# Mutations in a nanobody directed at ribosomal protein uS15c

The target was small ribosomal subunit protein uS15c.

Target sequence: MDKYKYIDAQLVGGNKDTGFTASQIYYLTHQISKLTSHLESHSEDYSSRRGLIKLLGKRKRLLIYLSDGDIALYAQIIKNLGIRGLKGR

Starting nanobody, numbered sequentially like the target: QVKLEESGGGLVQAGRSLRLSCAASEHTFVSAHAGWFRQAPGKERESVAVISSDGRKISYADSVKGRFTISRDNAKKTLYLQMNSLKPEDTAVYYCAALVVTDYPYASWGQGTQVTVSS

The predicted pose of the binder on its target:
Amino acid sequence: MDKYKYIDAQLVGGNKDTGFTASQIYYLTHQISKLTSHLESHSEDYSSRRGLIKLLGKRKRLLIYLSDGDIALYAQIIKNLGIRGLKGR
Amino acid sequence: QVKLEESGGGLVQAGRSLRLSCAASEHTFVSAHAGWFRQAPGKERESVAVISSDGRKISYADSVKGRFTISRDNAKKTLYLQMNSLKPEDTAVYYCAALVVTDYPYASWGQGTQVTVSS
Repeated sequence: MDKYKYIDAQLVGGNKDTGFTASQIYYLTHQISKLTSHLESHSEDYSSRRGLIKLLGKRKRLLIYLSDGDIALYAQIIKNLGIRGLKGR
Repeated sequence: QVKLEESGGGLVQAGRSLRLSCAASEHTFVSAHAGWFRQAPGKERESVAVISSDGRKISYADSVKGRFTISRDNAKKTLYLQMNSLKPEDTAVYYCAALVVTDYPYASWGQGTQVTVSS
């Protein structure tokens, strides 16, 4: 995920509360990508693996929260993450 | 991945109706949110209608409100879009999507069905 796309997503759709949630999801996606890349070459870094699991859980909870409050914005985010959530998708 | 197959598209006169269907191959579809998206030539794919997994939350694009109705039948793993009062500007390829949330969220897409509305 591109950092500048995270910034742009802060302003995409929804109200202020859901816009803030969306920006948190994109920020977490960036952090998850960094940790995942790190762990590809440092697979035995248990502390970083724990951190990754924690970030994944937080992002999932925010996505669930967003789907309850603004399913249109949720759909837009999942569409965007589905394009870029897996390598080269 | 959830495999999706759209049907029901075609050529239709303005003011007429079409009903799109989307059949999912996997039971996991019933726990996913779902939607219809469309893409006209030279435009980005846009959301048309979205429905939650339990069917209780629905959102429509402003351009289709009052004309289109999204629904789902989880027993049949099927998503529907009833399109009434069709306009030439509704002409697009319509895509069914499963909006999956796991540790690594993604959208699964069908191959699309063409809807062409003539005046």

All structures and outcomes described here were predicted by a structural model and, although plausible, were not verified by measurement.

## Round 1

After the binder mutations V to L at position 101 and Y to H at position 106, both in CDR3, predicted affinity improved. L101 kept valine's contacts with target L63 and Y74 and also reached I64, suggesting that the longer side chain covered this hydrophobic patch better. Position 106 remained peripheral. The pair became the running best.

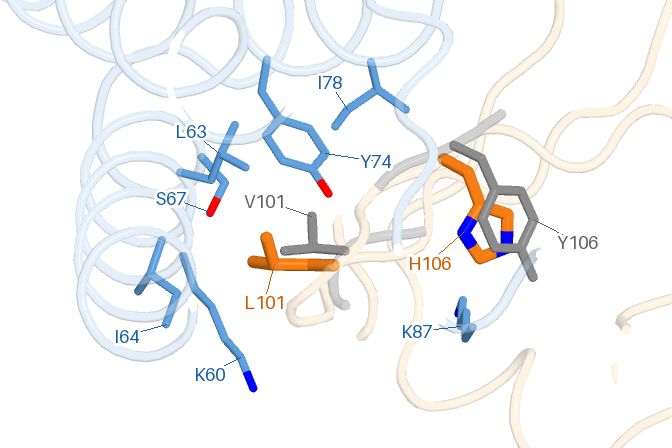
V to L at position 101 and Y to H at position 106 near target L63, I64 and I78, with old side chains gray, new ones orange and target residues blue. Here and below, any dashes link polar atoms that lie close in one sampled model; some don't hold up in repeat predictions, and the text doesn't count them.

## Round 2

Under S to G at position 52, S to Y at position 59, L to I at position 101 and H to S at position 106, computed affinity fell sharply. I101 kept leucine's partners and added target K60, while Y59 in CDR2 still lay against target A72. The contacts did not explain the loss, and the variant was discarded.

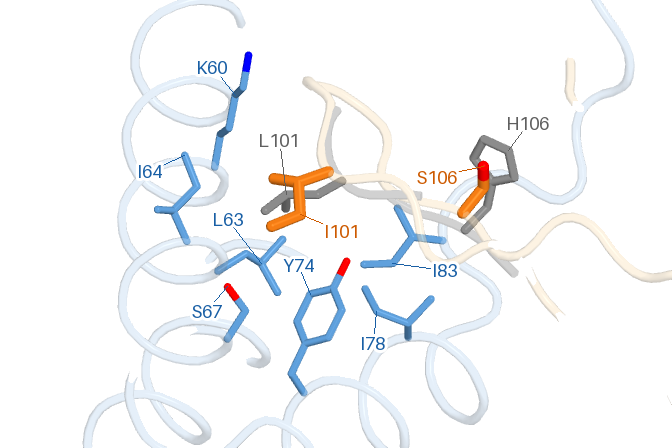
L to I at position 101 and H to S at position 106 near target K60, L63 and I78.

## Round 3

When the binder took on A to L at position 32, V to I at position 100, T to S at position 102 and Y to R at position 104, predicted binding improved. Y104 had rested on target L56 and G85, yet R104, like L32 and S102, had no lasting partner. I100 only grazed target I78.

Elsewhere, binder K57 gained a salt bridge to target D68, and L101 and P105 gained packing against target K60 and L81, respectively. Hydrogen bonds from H33 to target S67 and from the L99 backbone to target Y74 disappeared. The benefit may therefore have been indirect, through a resettling of the loops. All four mutations entered the running best.

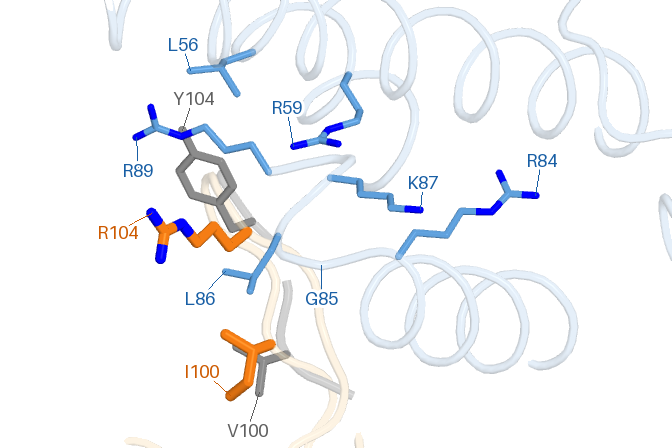
Y to R at position 104 and V to I at position 100, with target L56, R59 and G85.

## Round 4

Together, H to R at position 33, L to F at position 99, I to L at position 100 and R to L at position 104 greatly weakened the modelled interaction. No reliable complex emerged. H33 in CDR1 had packed against target I71 and Y74, and L99 against target Y74, A75 and I78, so larger replacements may have crowded this surface. None was kept.

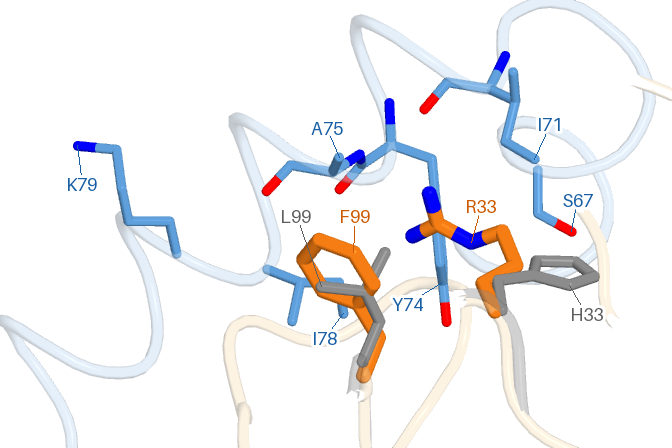
H to R at position 33 and L to F at position 99, overlaid on the earlier pose near target I71, Y74 and I78.

## Round 5

According to the prediction, V to S at position 30 with H to Y at position 106 made the binder much worse at holding the target. Position 30 had no persistent contact either way. Whereas H106 had skimmed target I78 and G82, Y106 packed against target L86, and binder R45 gained a backbone hydrogen bond with target K79. These additions left the loss unexplained, and the running best stood.

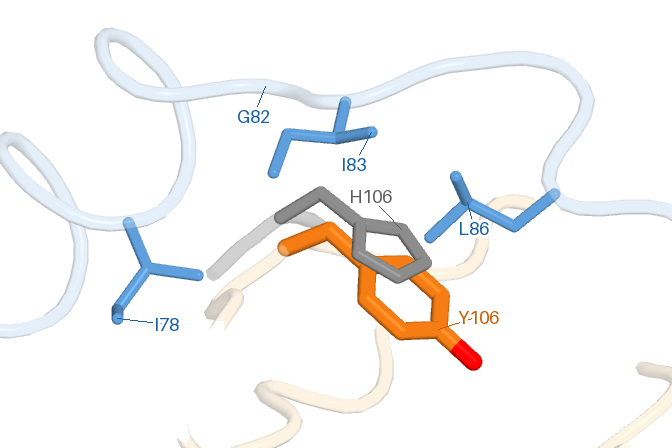
H to Y at position 106 near target I78, G82 and L86.

## Round 6

For H to L at position 33, I to R at position 51, S to I at position 59 and I to F at position 100, predicted binding was far lower. The rejected variant could not be placed with confidence. It had lost the histidine ring against target I71 and Y74 and gained a charge beside I71, either of which might have been costly.

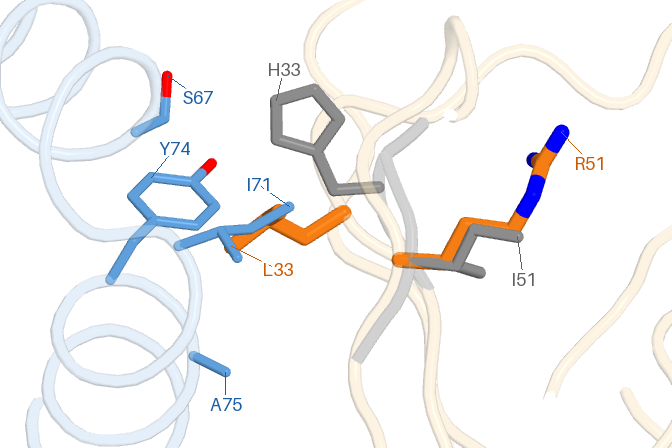
H to L at position 33 and I to R at position 51, overlaid on the earlier pose near target I71 and Y74.

## Round 7

After V to S at position 30 and R to E at position 104, predicted affinity was essentially unchanged. S30 stayed off the interface and E104 only brushed target R59 and K87, probably too lightly for the opposite charges to matter. The running best was retained. Tolerance of S30 here pointed to Y106 as the likelier liability in round 5.

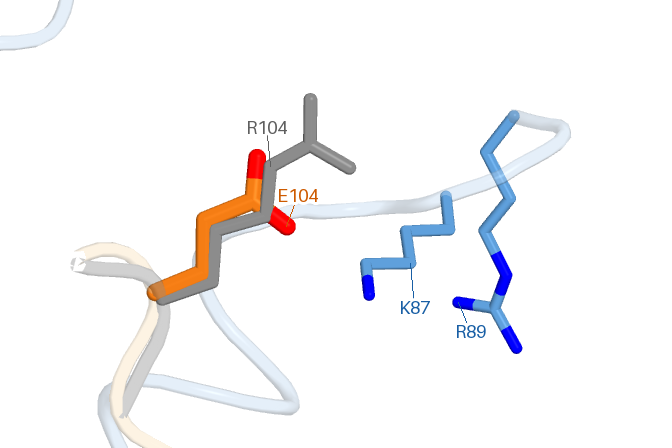
R to E at position 104 near target K87 and R89.

## Round 8

Under H to Q at position 33 and P to V at position 105, computed affinity dropped steeply. The binding mode became uncertain, and both were dropped. P105 had packed against target R59, L63 and L81, and its ring may also have stiffened CDR3, although the simultaneous loss of H33 prevented attribution.

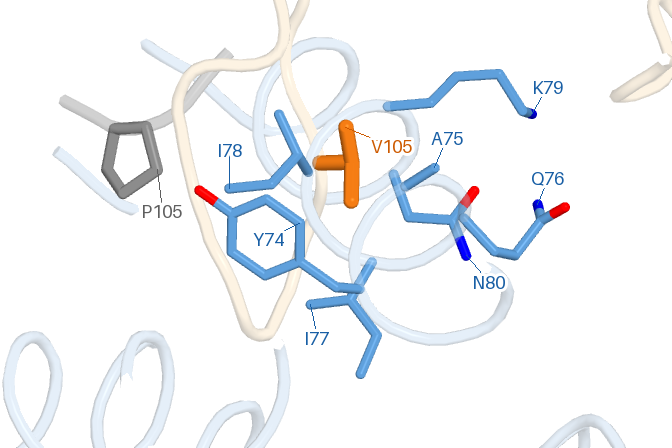
P to V at position 105, overlaid on the earlier pose, with target Y74, I78 and K79.

## Round 9

Taking on I to L at position 100, L to R at position 101, R to V at position 104 and A to L at position 107 brought a large predicted loss of binding. No dependable arrangement was found, and the set was rejected. Arginine plausibly suited the site of L101 poorly, placing a positive charge beside target K60 and the nonpolar L63 and I64.

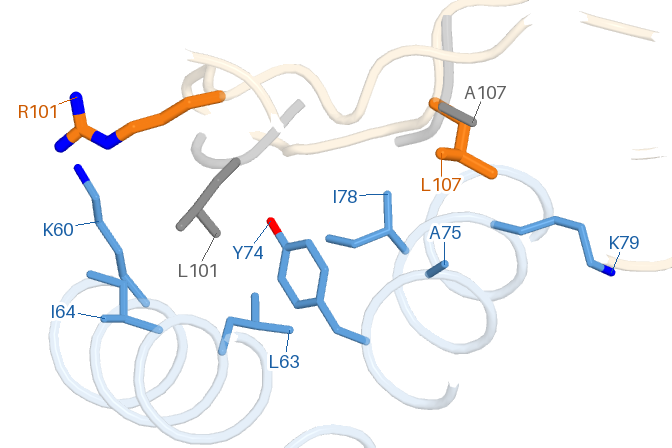
L to R at position 101 and A to L at position 107, overlaid on the earlier pose near target K60, L63 and I78.

## Round 10

The combination of I to R at position 100, L to G at position 101, D to S at position 103 and R to E at position 104 severely weakened the modelled interaction. G101 exchanged packing on target K60, L63 and I64 for a backbone hydrogen bond with Y74. S103 kept the backbone hydrogen bond with target R59 but lost L56, and binder L99 lost target Y74. Hydrogen bonding apparently could not replace this packing, so the running best remained.

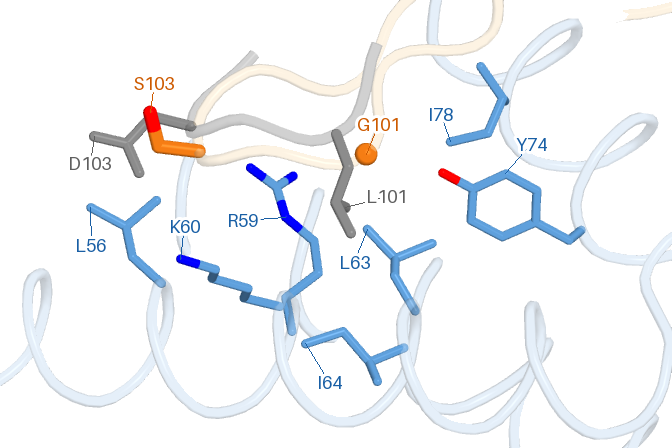
L to G at position 101 and D to S at position 103 near target L56, R59 and L63.

## Round 11

By the model's prediction, S to D at position 52 with L to F at position 101 left the binder far less able to hold the target. The complex was poorly defined, and neither was adopted. Phenylalanine may have fitted badly against target L63 and I64, or aspartate may have been unwelcome beside target I71, which S52 had lightly touched.

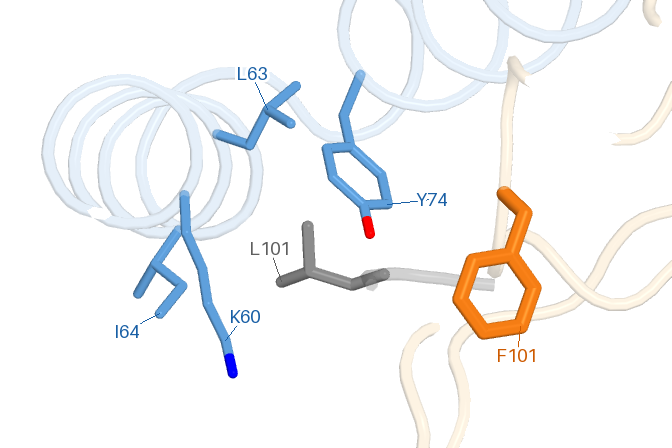
L to F at position 101, overlaid on the earlier pose near target L63, I64 and Y74.

## Round 12

For I to K at position 51, K to D at position 57, R to G at position 104 and A to V at position 107, computed binding was much lower. The variant lacked a trustworthy placement and was set aside. K57 had formed both a salt bridge with target D68 and a hydrogen bond to its backbone, whereas aspartate would be expected to repel it.

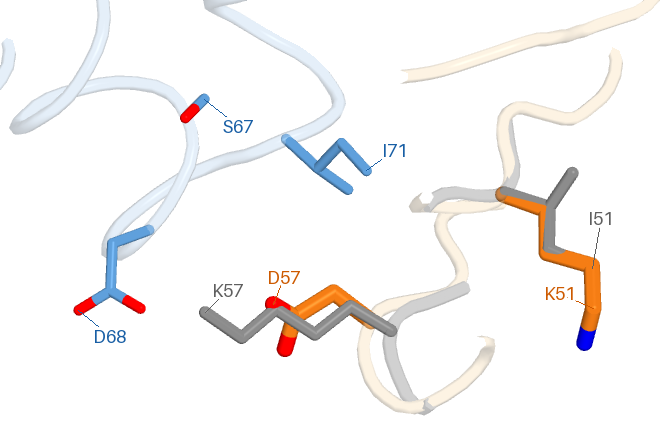
K to D at position 57 and I to K at position 51, overlaid on the earlier pose near target D68 and I71.

## Round 13

After L to H at position 32, S to D at position 102, R to E at position 104 and H to Y at position 106, predicted affinity was greatly reduced. The new acids only skimmed target K60 and R59, and binder D103 lost its packing on target L56. The L99 backbone regained its hydrogen bond to target Y74, but the variant was not kept. As in round 5, Y106 accompanied a loss without an evident mechanism.

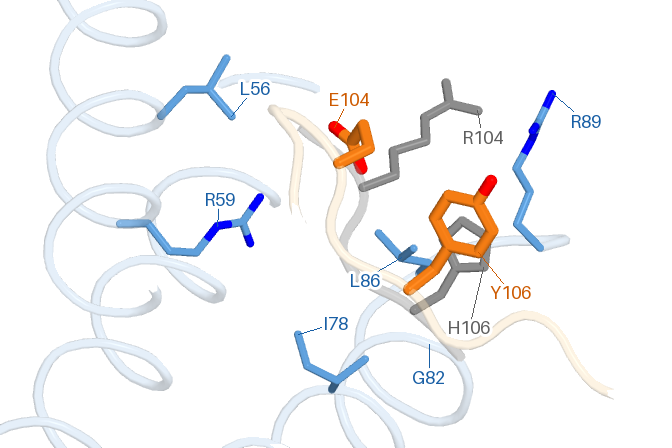
R to E at position 104 and H to Y at position 106 near target L56, R59 and I78.

## Round 14

Under K to Y at position 57 and H to T at position 106, modelled affinity declined heavily. No convincing complex formed, and the running best was unchanged. Uncharged tyrosine could not reproduce the salt bridge to target D68, a plausible cause, although T106 may have contributed.

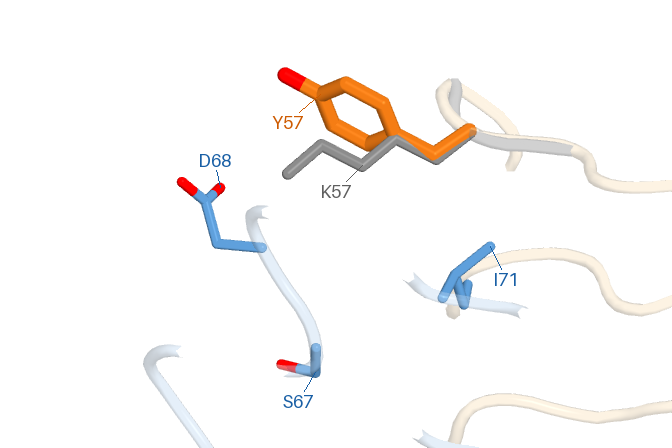
K to Y at position 57, overlaid on the earlier pose near target S67 and D68.

## Round 15

With I to F at position 51 and L to D at position 99, the predicted result was a major loss of binding. The binder's position was unresolved, and the pair was discarded. Aspartate would have put a charge where leucine packed against target Y74, A75 and I78, probably at a substantial cost in desolvation.

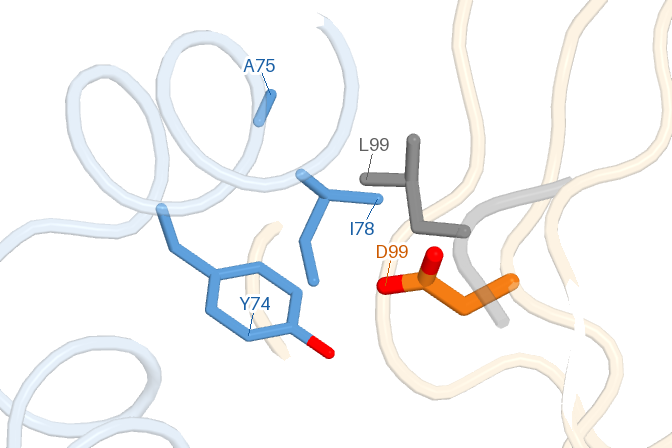
L to D at position 99, overlaid on the earlier pose near target Y74, A75 and I78.

## Round 16

Jointly, S to G at position 52, K to L at position 57, S to L at position 59 and D to E at position 103 weakened the computed interaction drastically. Again the model gave no secure placement, and nothing was carried forward. Leucine removed the charge paired with target D68 and added bulk beside target A72, and either could have been responsible.

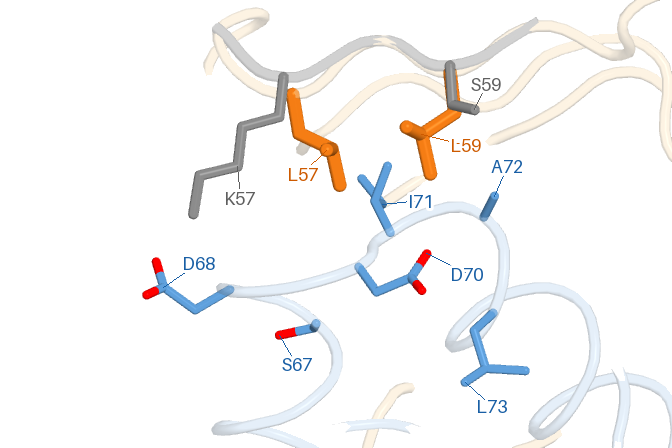
K to L at position 57 and S to L at position 59, overlaid on the earlier pose near target D68 and A72.

## Round 17

According to the prediction, S to N at position 52 with S to R at position 59 made the binder much poorer at holding the target. N52 grazed target I71 as serine had, while binder R59 kept target A72 and added I71. The contacts offered no clear cause, and both mutations were rejected.

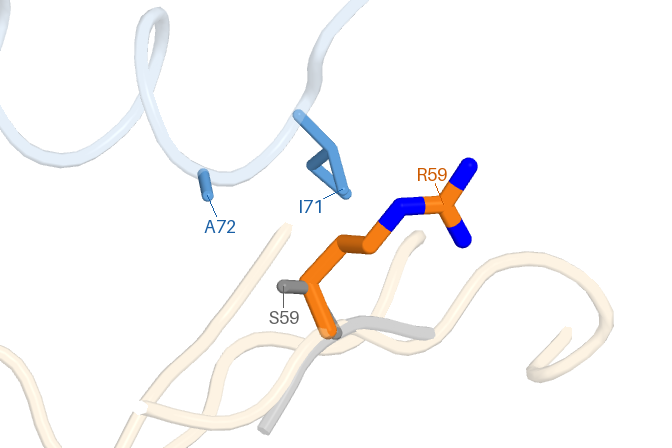
S to R at position 59 near target I71 and A72.

## The final design and the preferences of the target

The best design was that of round 3, carrying L32, I100, L101, S102, R104 and H106. It had a confidently modelled interface and was predicted to bind far better than the starting nanobody.

Final sequence: QVKLEESGGGLVQAGRSLRLSCAASEHTFVSLHAGWFRQAPGKERESVAVISSDGRKISYADSVKGRFTISRDNAKKTLYLQMNSLKPEDTAVYYCAALILSDRPHASWGQGTQVTVSS

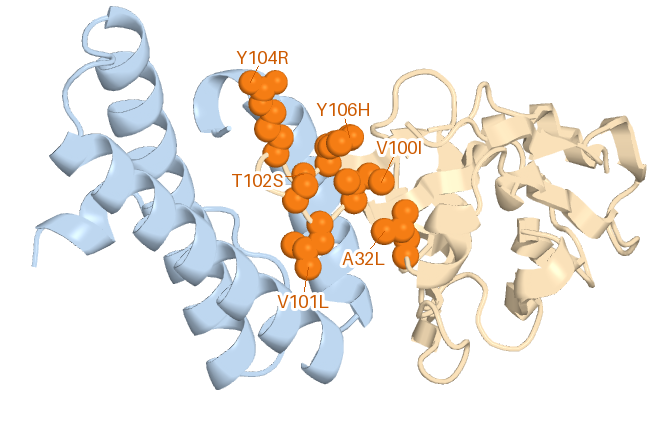
The whole final complex, with the target pale blue, the binder pale orange and side chains differing from the start as orange spheres.

Because mutations always came in groups, individual preferences remained inferences. The predictions favored close packing on the target's helices: leucine at binder position 99 against Y74, A75 and I78, leucine at 101 against K60, L63 and I64, and proline at 105 against R59, L63 and L81. Binder H33 and V50 covered target I71, while framework residues F37 and W109 packed on target K79. The favored polar anchors were binder K57, paired with target D68, and binder D103, which packed on target L56 and made a backbone hydrogen bond with R59.

Binder positions 30 and 104 appeared more tolerant, whereas 59 seemed to need a small side chain, since every enlargement accompanied a large predicted loss. The predictions also argued against replacing H33 or K57, putting charged or aromatic residues at 99 or 101, stripping the side chain from 101, or restoring tyrosine at 106. They favored preserving the hydrophobic fit and the salt bridge over simply adding contacts.